# Varying a minibinder against a NodB homology protein

The target is a NodB homology domain-containing protein from Thermodesulfobacteriota, and the sequence here may be just one domain of it. The site is built mostly from loops, mixing charged side chains with tyrosines, histidines and small hydrophobic patches.

Target sequence: MFSSALPASPALAKPKGPQAVIFMYHRFGETRYPGTNVTVEQFEEQLDFFEKNHFSVLPLEEIVEALKQNRPLPDKAIGITIDDAYLSVYKEAYPRLKARGYPFTVFVATDAVDQGIPAYMNWQQMREMQKNGASFANHSQSHDYLVRKKTDESQASWKSRIKTDIATAQGRLQQELGHAPALFAYPYGEYNLELMNLVEELGYTGFGQHSGGVGPLSDRRALPRFPMAEAYADMKAFRTKALSLAMPVVEQQPVDPLTTDKKPQLTVTIAAGSANLDQLACYMGDRRMEIQWIEPGKRFMIQTEKDLPLGRSRYNCTAPDNDSSRYFWYSHPWLRIRIQKF

The 93-residue starting minibinder: MLSEKEILKTLWLFKAYIKDVLEDLMPKGMPEYGITPEVNLDLEFEDIKYVKIYYIFASEDEKFDDVKEIVEKMKKDVIEFLKKNGVKYEVIT

Modelled complex:
Amino acid sequence: MFSSALPASPALAKPKGPQAVIFMYHRFGETRYPGTNVTVEQFEEQLDFFEKNHFSVLPLEEIVEALKQNRPLPDKAIGITIDDAYLSVYKEAYPRLKARGYPFTVFVATDAVDQGIPAYMNWQQMREMQKNGASFANHSQSHDYLVRKKTDESQASWKSRIKTDIATAQGRLQQELGHAPALFAYPYGEYNLELMNLVEELGYTGFGQHSGGVGPLSDRRALPRFPMAEAYADMKAFRTKALSLAMPVVEQQPVDPLTTDKKPQLTVTIAAGSANLDQLACYMGDRRMEIQWIEPGKRFMIQTEKDLPLGRSRYNCTAPDNDSSRYFWYSHPWLRIRIQKF
Amino acid sequence: MLSEKEILKTLWLFKAYIKDVLEDLMPKGMPEYGITPEVNLDLEFEDIKYVKIYYIFASEDEKFDDVKEIVEKMKKDVIEFLKKNGVKYEVIT
Repeated sequence: MFSSALPASPALAKPKGPQAVIFMYHRFGETRYPGTNVTVEQFEEQLDFFEKNHFSVLPLEEIVEALKQNRPLPDKAIGITIDDAYLSVYKEAYPRLKARGYPFTVFVATDAVDQGIPAYMNWQQMREMQKNGASFANHSQSHDYLVRKKTDESQASWKSRIKTDIATAQGRLQQELGHAPALFAYPYGEYNLELMNLVEELGYTGFGQHSGGVGPLSDRRALPRFPMAEAYADMKAFRTKALSLAMPVVEQQPVDPLTTDKKPQLTVTIAAGSANLDQLACYMGDRRMEIQWIEPGKRFMIQTEKDLPLGRSRYNCTAPDNDSSRYFWYSHPWLRIRIQKF
Repeated sequence: MLSEKEILKTLWLFKAYIKDVLEDLMPKGMPEYGITPEVNLDLEFEDIKYVKIYYIFASEDEKFDDVKEIVEKMKKDVIEFLKKNGVKYEVIT
């Protein structure tokens, strides 16, 4: 009698290694700033959803360590992150996270805190929060547009200035809080290849603001996070994002988000797995892009039909999972600048 | 009359407020595919002797005219404050 041990169907095997989704927040109940705010009611609804549906909300440091070691995480692992250290984090987010025992990480832009700007929490509030599940990490000293050189600034001067900016923030975190993990979130989600490499050289794991899950193949120089704001807080969309899987991107060309090209080409190579690439869909804004297969089921090229604006934009791709009702999600950020004299 | 300390604190408040507005105007509020013009307004200073104002708005698209108006108003408000208090400044574009 033949054992019908077919060769394993690698495309149908469960993904191995760590998978998580990281959310990014800024403000809570500050309706004056709808582009960076979630209402208290929206946030409570999101946390209740995590609790009701048995999501594993983990310390960001634990997620990062699992990625580095290629160790599995619990199913439906979530990292909660919050940028800028606004006072509403202390007043509204912290009590609600504490009540549920949910860990979270705040990326601190240290100048605003050190200068005592009233819209921001202070160091004493952060020390209290550390006792109850909060961790605090680097969001630069200045919260400047770090990619952008100042007038007549050399490459060497730029690199030195950014290194000092990041190191100063790290020093303040260590001095005030006694713990300064090597985690860095890019102000505005803006980075280029030189900045990514500097962040890595300094020993940091970097976090962007482009969408997607994190997994074994994710670039730890700029991990994706799903941004949350009032317009993004719809629970149907939130459920889809919370259940997202990291698209298994082996290679993307270019890696560098910085471009002077109005219509950049992006070539993406996907590892074998459970993604239904027949239903791969890629977008710039609300416009679907044509998928140009270079190697069917493995490598494709996309290119916007409309010019990218000067500034930030993104290509976003999704594909259904063959093995669940979840979606693989991948985003490539762009930073388009003018063709310029330096 | 405002003291040097009060002027510096106000400059820090402007710097933080400008950052907050710029971050909020950046269209994270567009459905997950946000598009943002190349824009900056920032203040660089160590004391009240001299303030650098970095300004750029590099949009080719009229749909960002309302964003430009907001940024221009903030720049104007800072300059008005500096003039009122006799603080030297330059605008760098």

Nothing here is measured in a lab: the structures and all effects on binding are computed predictions.

## 1. V39A

V39A scores far below the starting design. Binder Val39, in the first strand, hydrogen bonds through its backbone to target Arg148, and the mutant has no reliable bound structure. Alanine has the same backbone atoms, so that contact does not explain the drop.

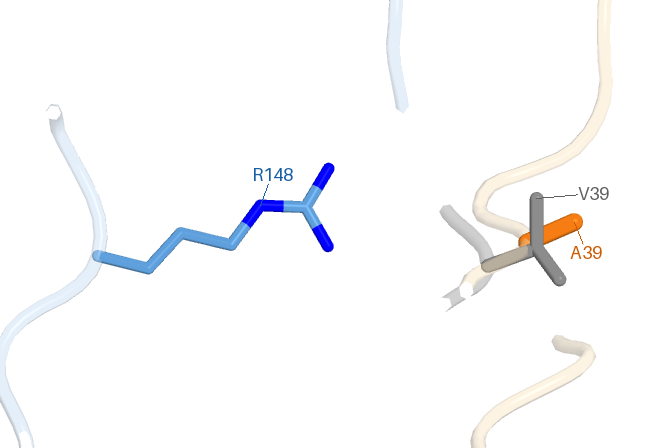
V39A beside target Arg148, with the old side chain in gray, the new one in orange and the target in blue. Here and below, any dashes link polar atoms that lie close in one sampled model; a bond that most other predictions lack is treated as absent in the text.

## 2. E38A

With E38A, predicted binding is much weaker. Binder Glu38, also in the first strand, pairs its backbone with target Leu310 and rests against that residue. The mutant cannot be placed with confidence, which suggests that this position needs more side chain than a methyl group.

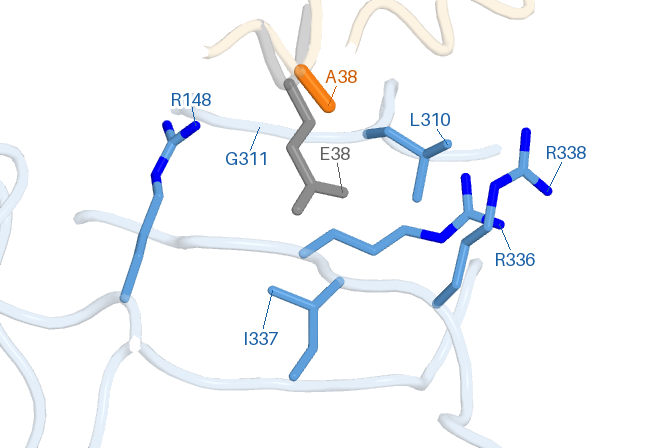
E38A among target Arg148, Leu310, Ile337 and Arg338.

## 3. D20L+A58D

D20L+A58D scores far below the start. On the first helix, binder Asp20 forms a salt bridge with target Arg27 and hydrogen bonds to target Tyr86 and Tyr120, bonds a leucine side chain cannot make. Binder Ala58, in the second strand, only grazes target Leu310 and Arg338. Losing the aspartate plausibly explains the mutant's uncertain docking, but neither replacement is tested alone.

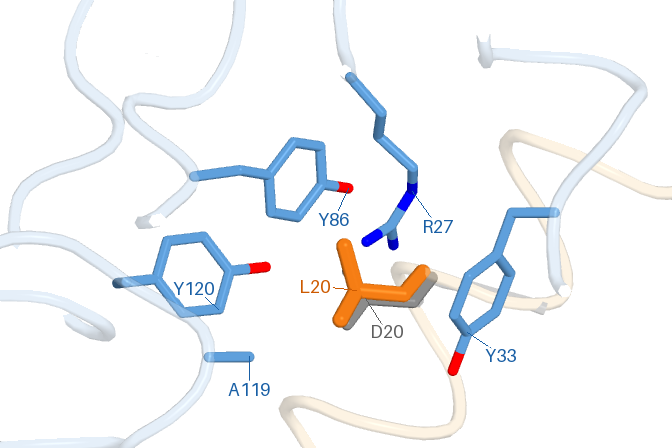
D20L laid onto the earlier design's pose, near target Arg27, Tyr86 and Tyr120.

## 4. A16L

A16L makes predicted binding much weaker. Ala16 on the binder helix lies against target Ile117, and with leucine there, no dependable complex emerges. The helix probably sits too close to the target to admit a larger side chain.

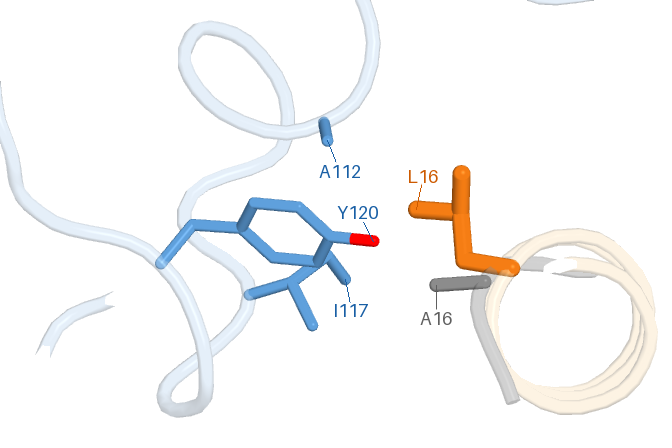
A16L with target Ala112, Ile117 and Tyr120.

## 5. W12Y+M26L

The helix pair W12Y+M26L scores far below the start. Binder Trp12 leans on target Asp111 and Gln115, while binder Met26 just brushes target Arg312. The mutant's position on the target is unclear. Tyrosine's smaller ring may cover the patch less well, though either replacement could be responsible.

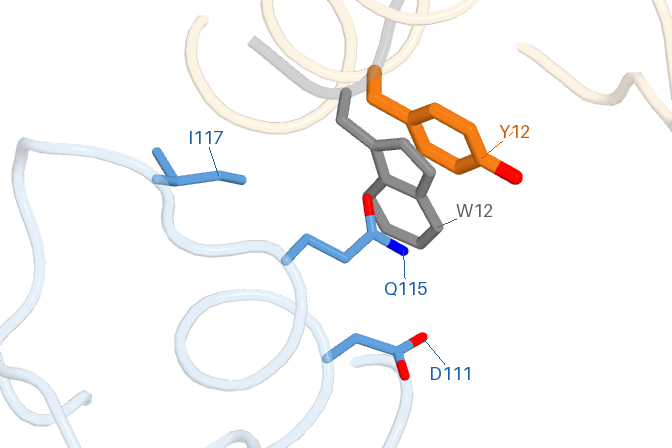
W12Y near target Asp111, Gln115 and Ile117.

## 6. K19Y

Predicted binding is far weaker for K19Y. Binder Lys19 reaches from the helix to target His143, whereas the mutant finds no convincing fit. A rigid, neutral ring may suit this polar region less than a flexible, positive chain.

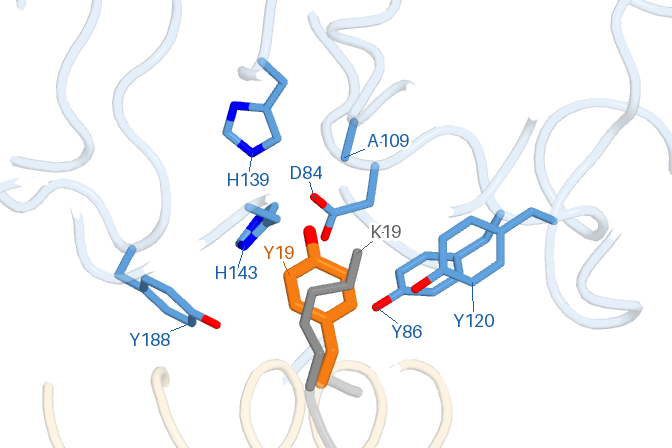
K19Y among target Asp84, Tyr86, Tyr120, His143 and Tyr188.

## 7. E23D

E23D scores far below the start, which remains the best design so far. From the helix, binder Glu23 hydrogen bonds to target His26 and Tyr86 and touches target Tyr188, despite the like charge of target Asp84 nearby. The mutant yields no trustworthy complex. Aspartate keeps the charge but is one carbon shorter, so reach seems to matter.

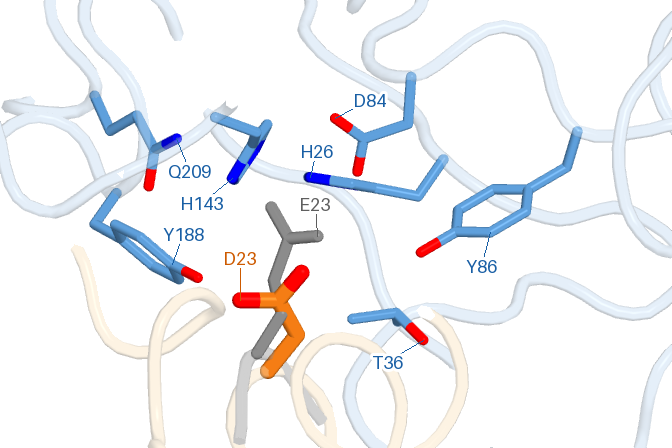
E23D with target His26, Asp84, Tyr86 and Tyr188.

## 8. P31A

P31A scores above the start and is carried forward. Binder Pro31, late in the helix, hardly meets target Tyr232, but Ala31 makes a backbone hydrogen bond to it. Binder Glu32 also settles against that tyrosine, and binder Glu23 gains a hydrogen bond to target His143. Removing proline's ring frees a backbone NH and may let this segment fit more closely.

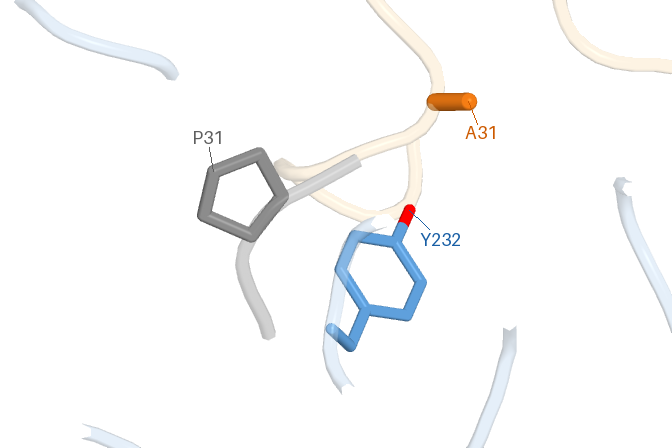
P31A beside target Tyr232, with the old binder laid onto the new pose.

## 9. D42T

Adding D42T makes predicted binding much stronger, and this mutant becomes the best design so far. Asp42, in the binder's first strand, holds a negative charge near target Asp144. Neutral threonine only skims target Asp144 and Tyr145, so relief of repulsion is the likely benefit. Elsewhere, binder Lys19 gains a salt bridge to target Asp84 and hydrogen bonds to target Tyr86 and Tyr120.

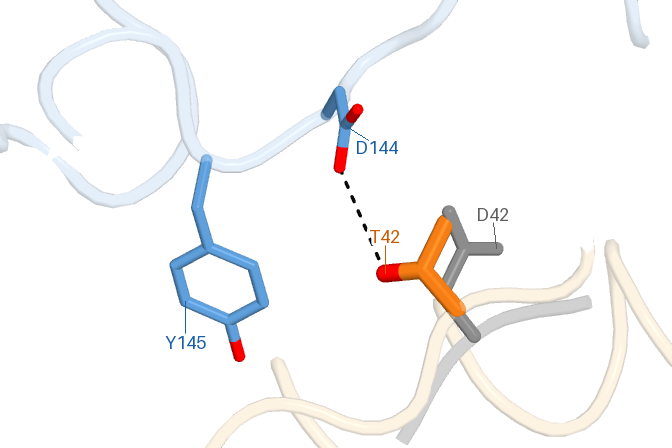
D42T next to target Asp144 and Tyr145.

## 10. L22Y+E44Q

L22Y+E44Q scores far below the best design so far. Leu22 on the binder helix touches target Tyr145, and Glu44 on the binder's first strand forms a salt bridge with target Lys150. How the mutant would bind is uncertain. Added bulk, lost charge or both could be the cause.

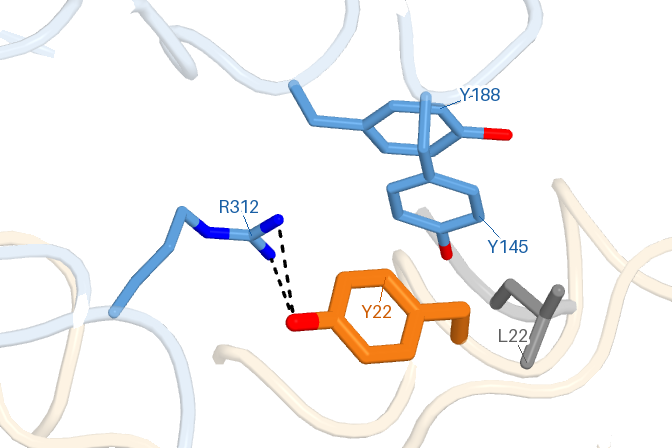
L22Y with target Tyr145, Tyr188 and Arg312.

## 11. Y50N

With Y50N, predicted binding is stronger, and the replacement stays. Neither residue at this binder loop position keeps a steady hold on the target, so local contacts offer no explanation. Farther off, binder Glu38 gains a salt bridge to target Arg148 as binder Val39 loses its bond there. Binder Tyr33 and Asn40 also meet target Tyr232 and Phe342, respectively.

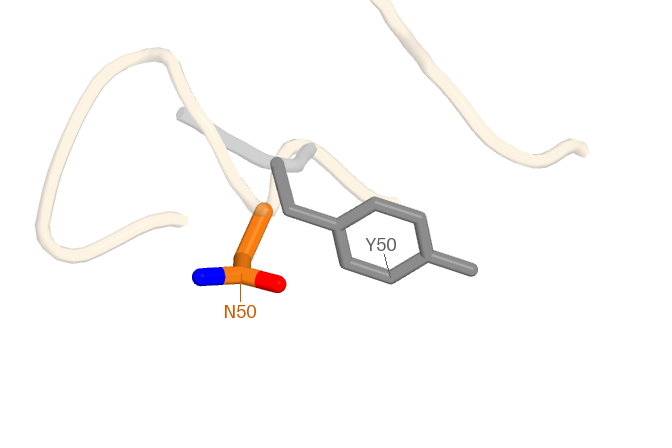
Y50N, with no target residue close enough to draw.

## 12. E32I

E32I gives much weaker predicted binding. In the best design so far, Glu32 on the binder helix lies against target Arg314 and hydrogen bonds to target Asn316. Isoleucine instead contacts target Tyr232, through packing and a backbone hydrogen bond. Binder Glu38 loses its salt bridge, binder Tyr54 and Ile56 lose packing, and binder Glu44 nears the like-charged target Asp144. The replacement appears to shift the wider interface unfavorably.

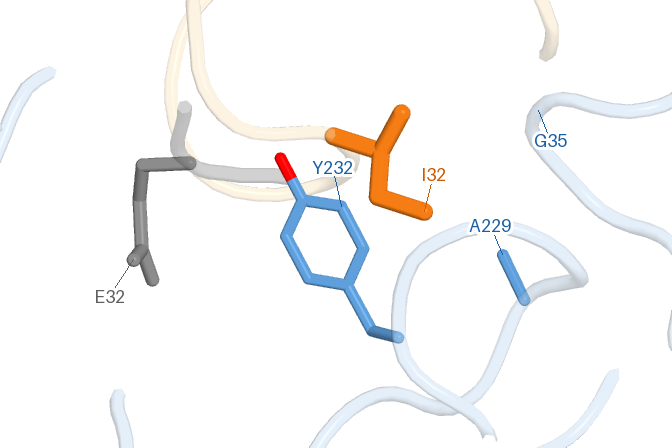
E32I near target Gly35, Ala229 and Tyr232, with the old binder laid onto the new pose.

## 13. P27M+E38D

P27M+E38D scores above the best design so far, and both replacements are kept. In the binder helix, Pro27 makes no lasting contact, whereas Met27 reaches target His26 and Thr36. Binder Asp38 retains the salt bridge to target Arg148 and the packing against Leu310 and Ile337, trading backbone pairing with Leu310 for a hydrogen bond to the backbone of target Arg338. Binder Lys19 and Met30 gain packing, while binder Leu22 and Met26 lose some. The credit cannot be assigned to either replacement alone.

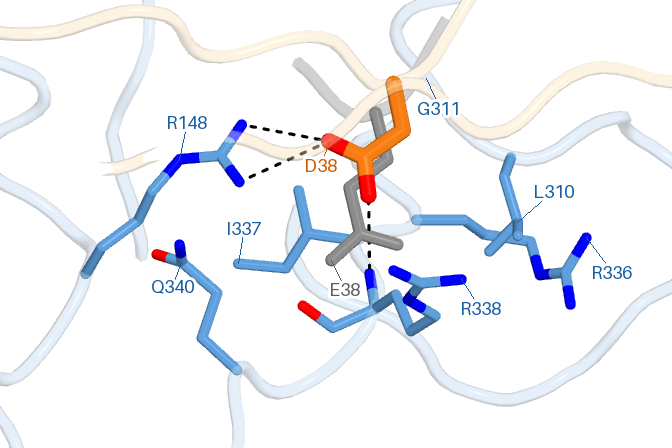
E38D among target Arg148, Leu310, Ile337 and Arg338.

## 14. E23R+I56D

Predicted binding is about unchanged with E23R+I56D, so the pair is not kept. Binder Arg23 turns a like-charge encounter with target Asp84 into a salt bridge and hydrogen bonds to target Tyr86, Tyr120 and His143. However, binder Lys19 gives up its bonds to Asp84 and those tyrosines, turning to target Ser142 and Asp144. In the binder's second strand, position 56 exchanges contact with target Gln340 for a salt bridge to Arg338 and packing against Phe342. The gains and losses may cancel.

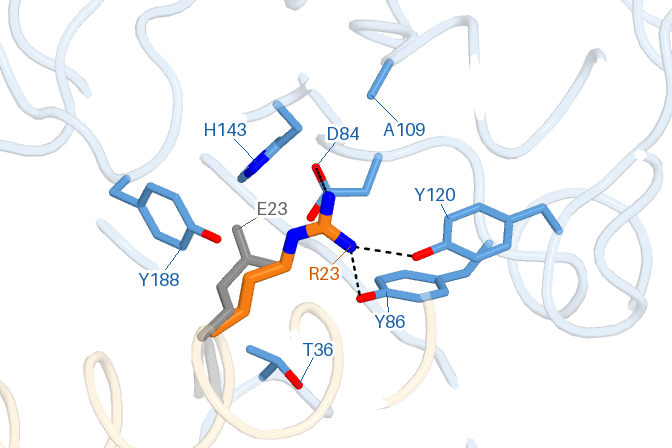
E23R with target Asp84, Tyr86, Tyr120 and His143.

## 15. K9R

K9R scores about level with the best design so far and is set aside. Lys9 on the binder helix hydrogen bonds to the backbone of target Gln115, and arginine also reaches that of Gly116. Binder Asp20 gains contact with target Tyr120, but binder Leu13 leaves target Ile117, perhaps offsetting the additions.

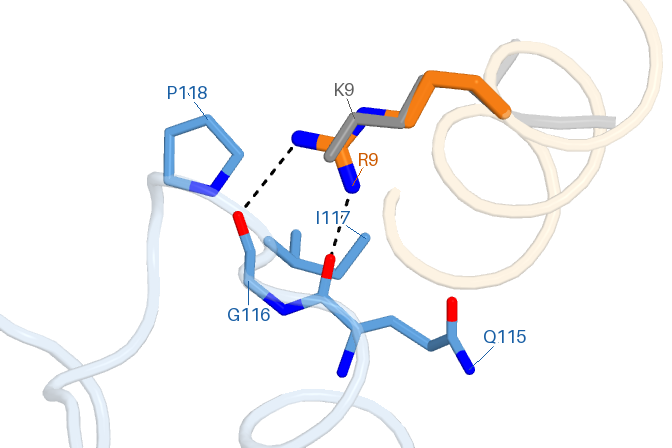
K9R beside target Gln115, Gly116 and Ile117.

## What this target wants

The best design overall carries P27M+P31A+E38D+D42T+Y50N. It scores far above the start, with a confidently predicted interface.

Final sequence: MLSEKEILKTLWLFKAYIKDVLEDLMMKGMAEYGITPDVNLTLEFEDIKNVKIYYIFASEDEKFDDVKEIVEKMKKDVIEFLKKNGVKYEVIT

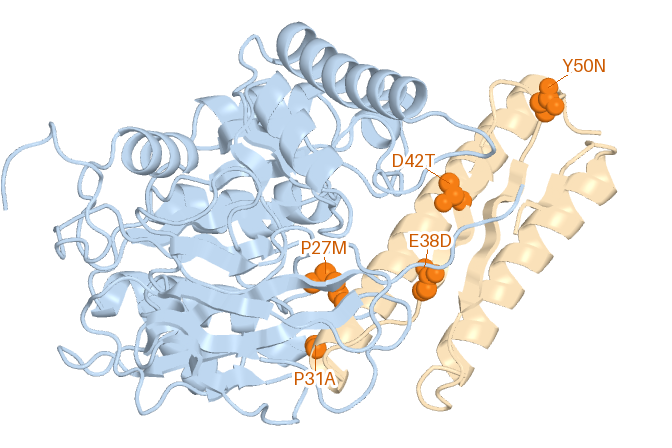
The final complex, with the target in pale blue, the binder in pale orange and side chains that differ from the start as orange spheres.

The predictions favor a binder helix with a charged center: Lys19 facing target Asp84, Asp20 facing target Arg27, and a long polar side chain at 23, all bonding to target Tyr86. Around it, they favor a small residue at binder position 16, alanine over proline at 31 and glutamate over isoleucine at 32. Binder Trp12 and Met27 supply packing, although neither is tested alone.

Along the binder's first strand, the favored pattern is an acid at 38 for target Arg148, valine at 39 and a neutral residue at 42 beside target Asp144. Binder Glu44 pairs with target Lys150 and is probably worth keeping, while Asn50 in a binder loop seems to help indirectly. The predictions argue against crowding position 16, putting a tyrosine at 19, shortening 23, trimming 38 or 39 to alanine, and pointing a negative charge at target Asp144.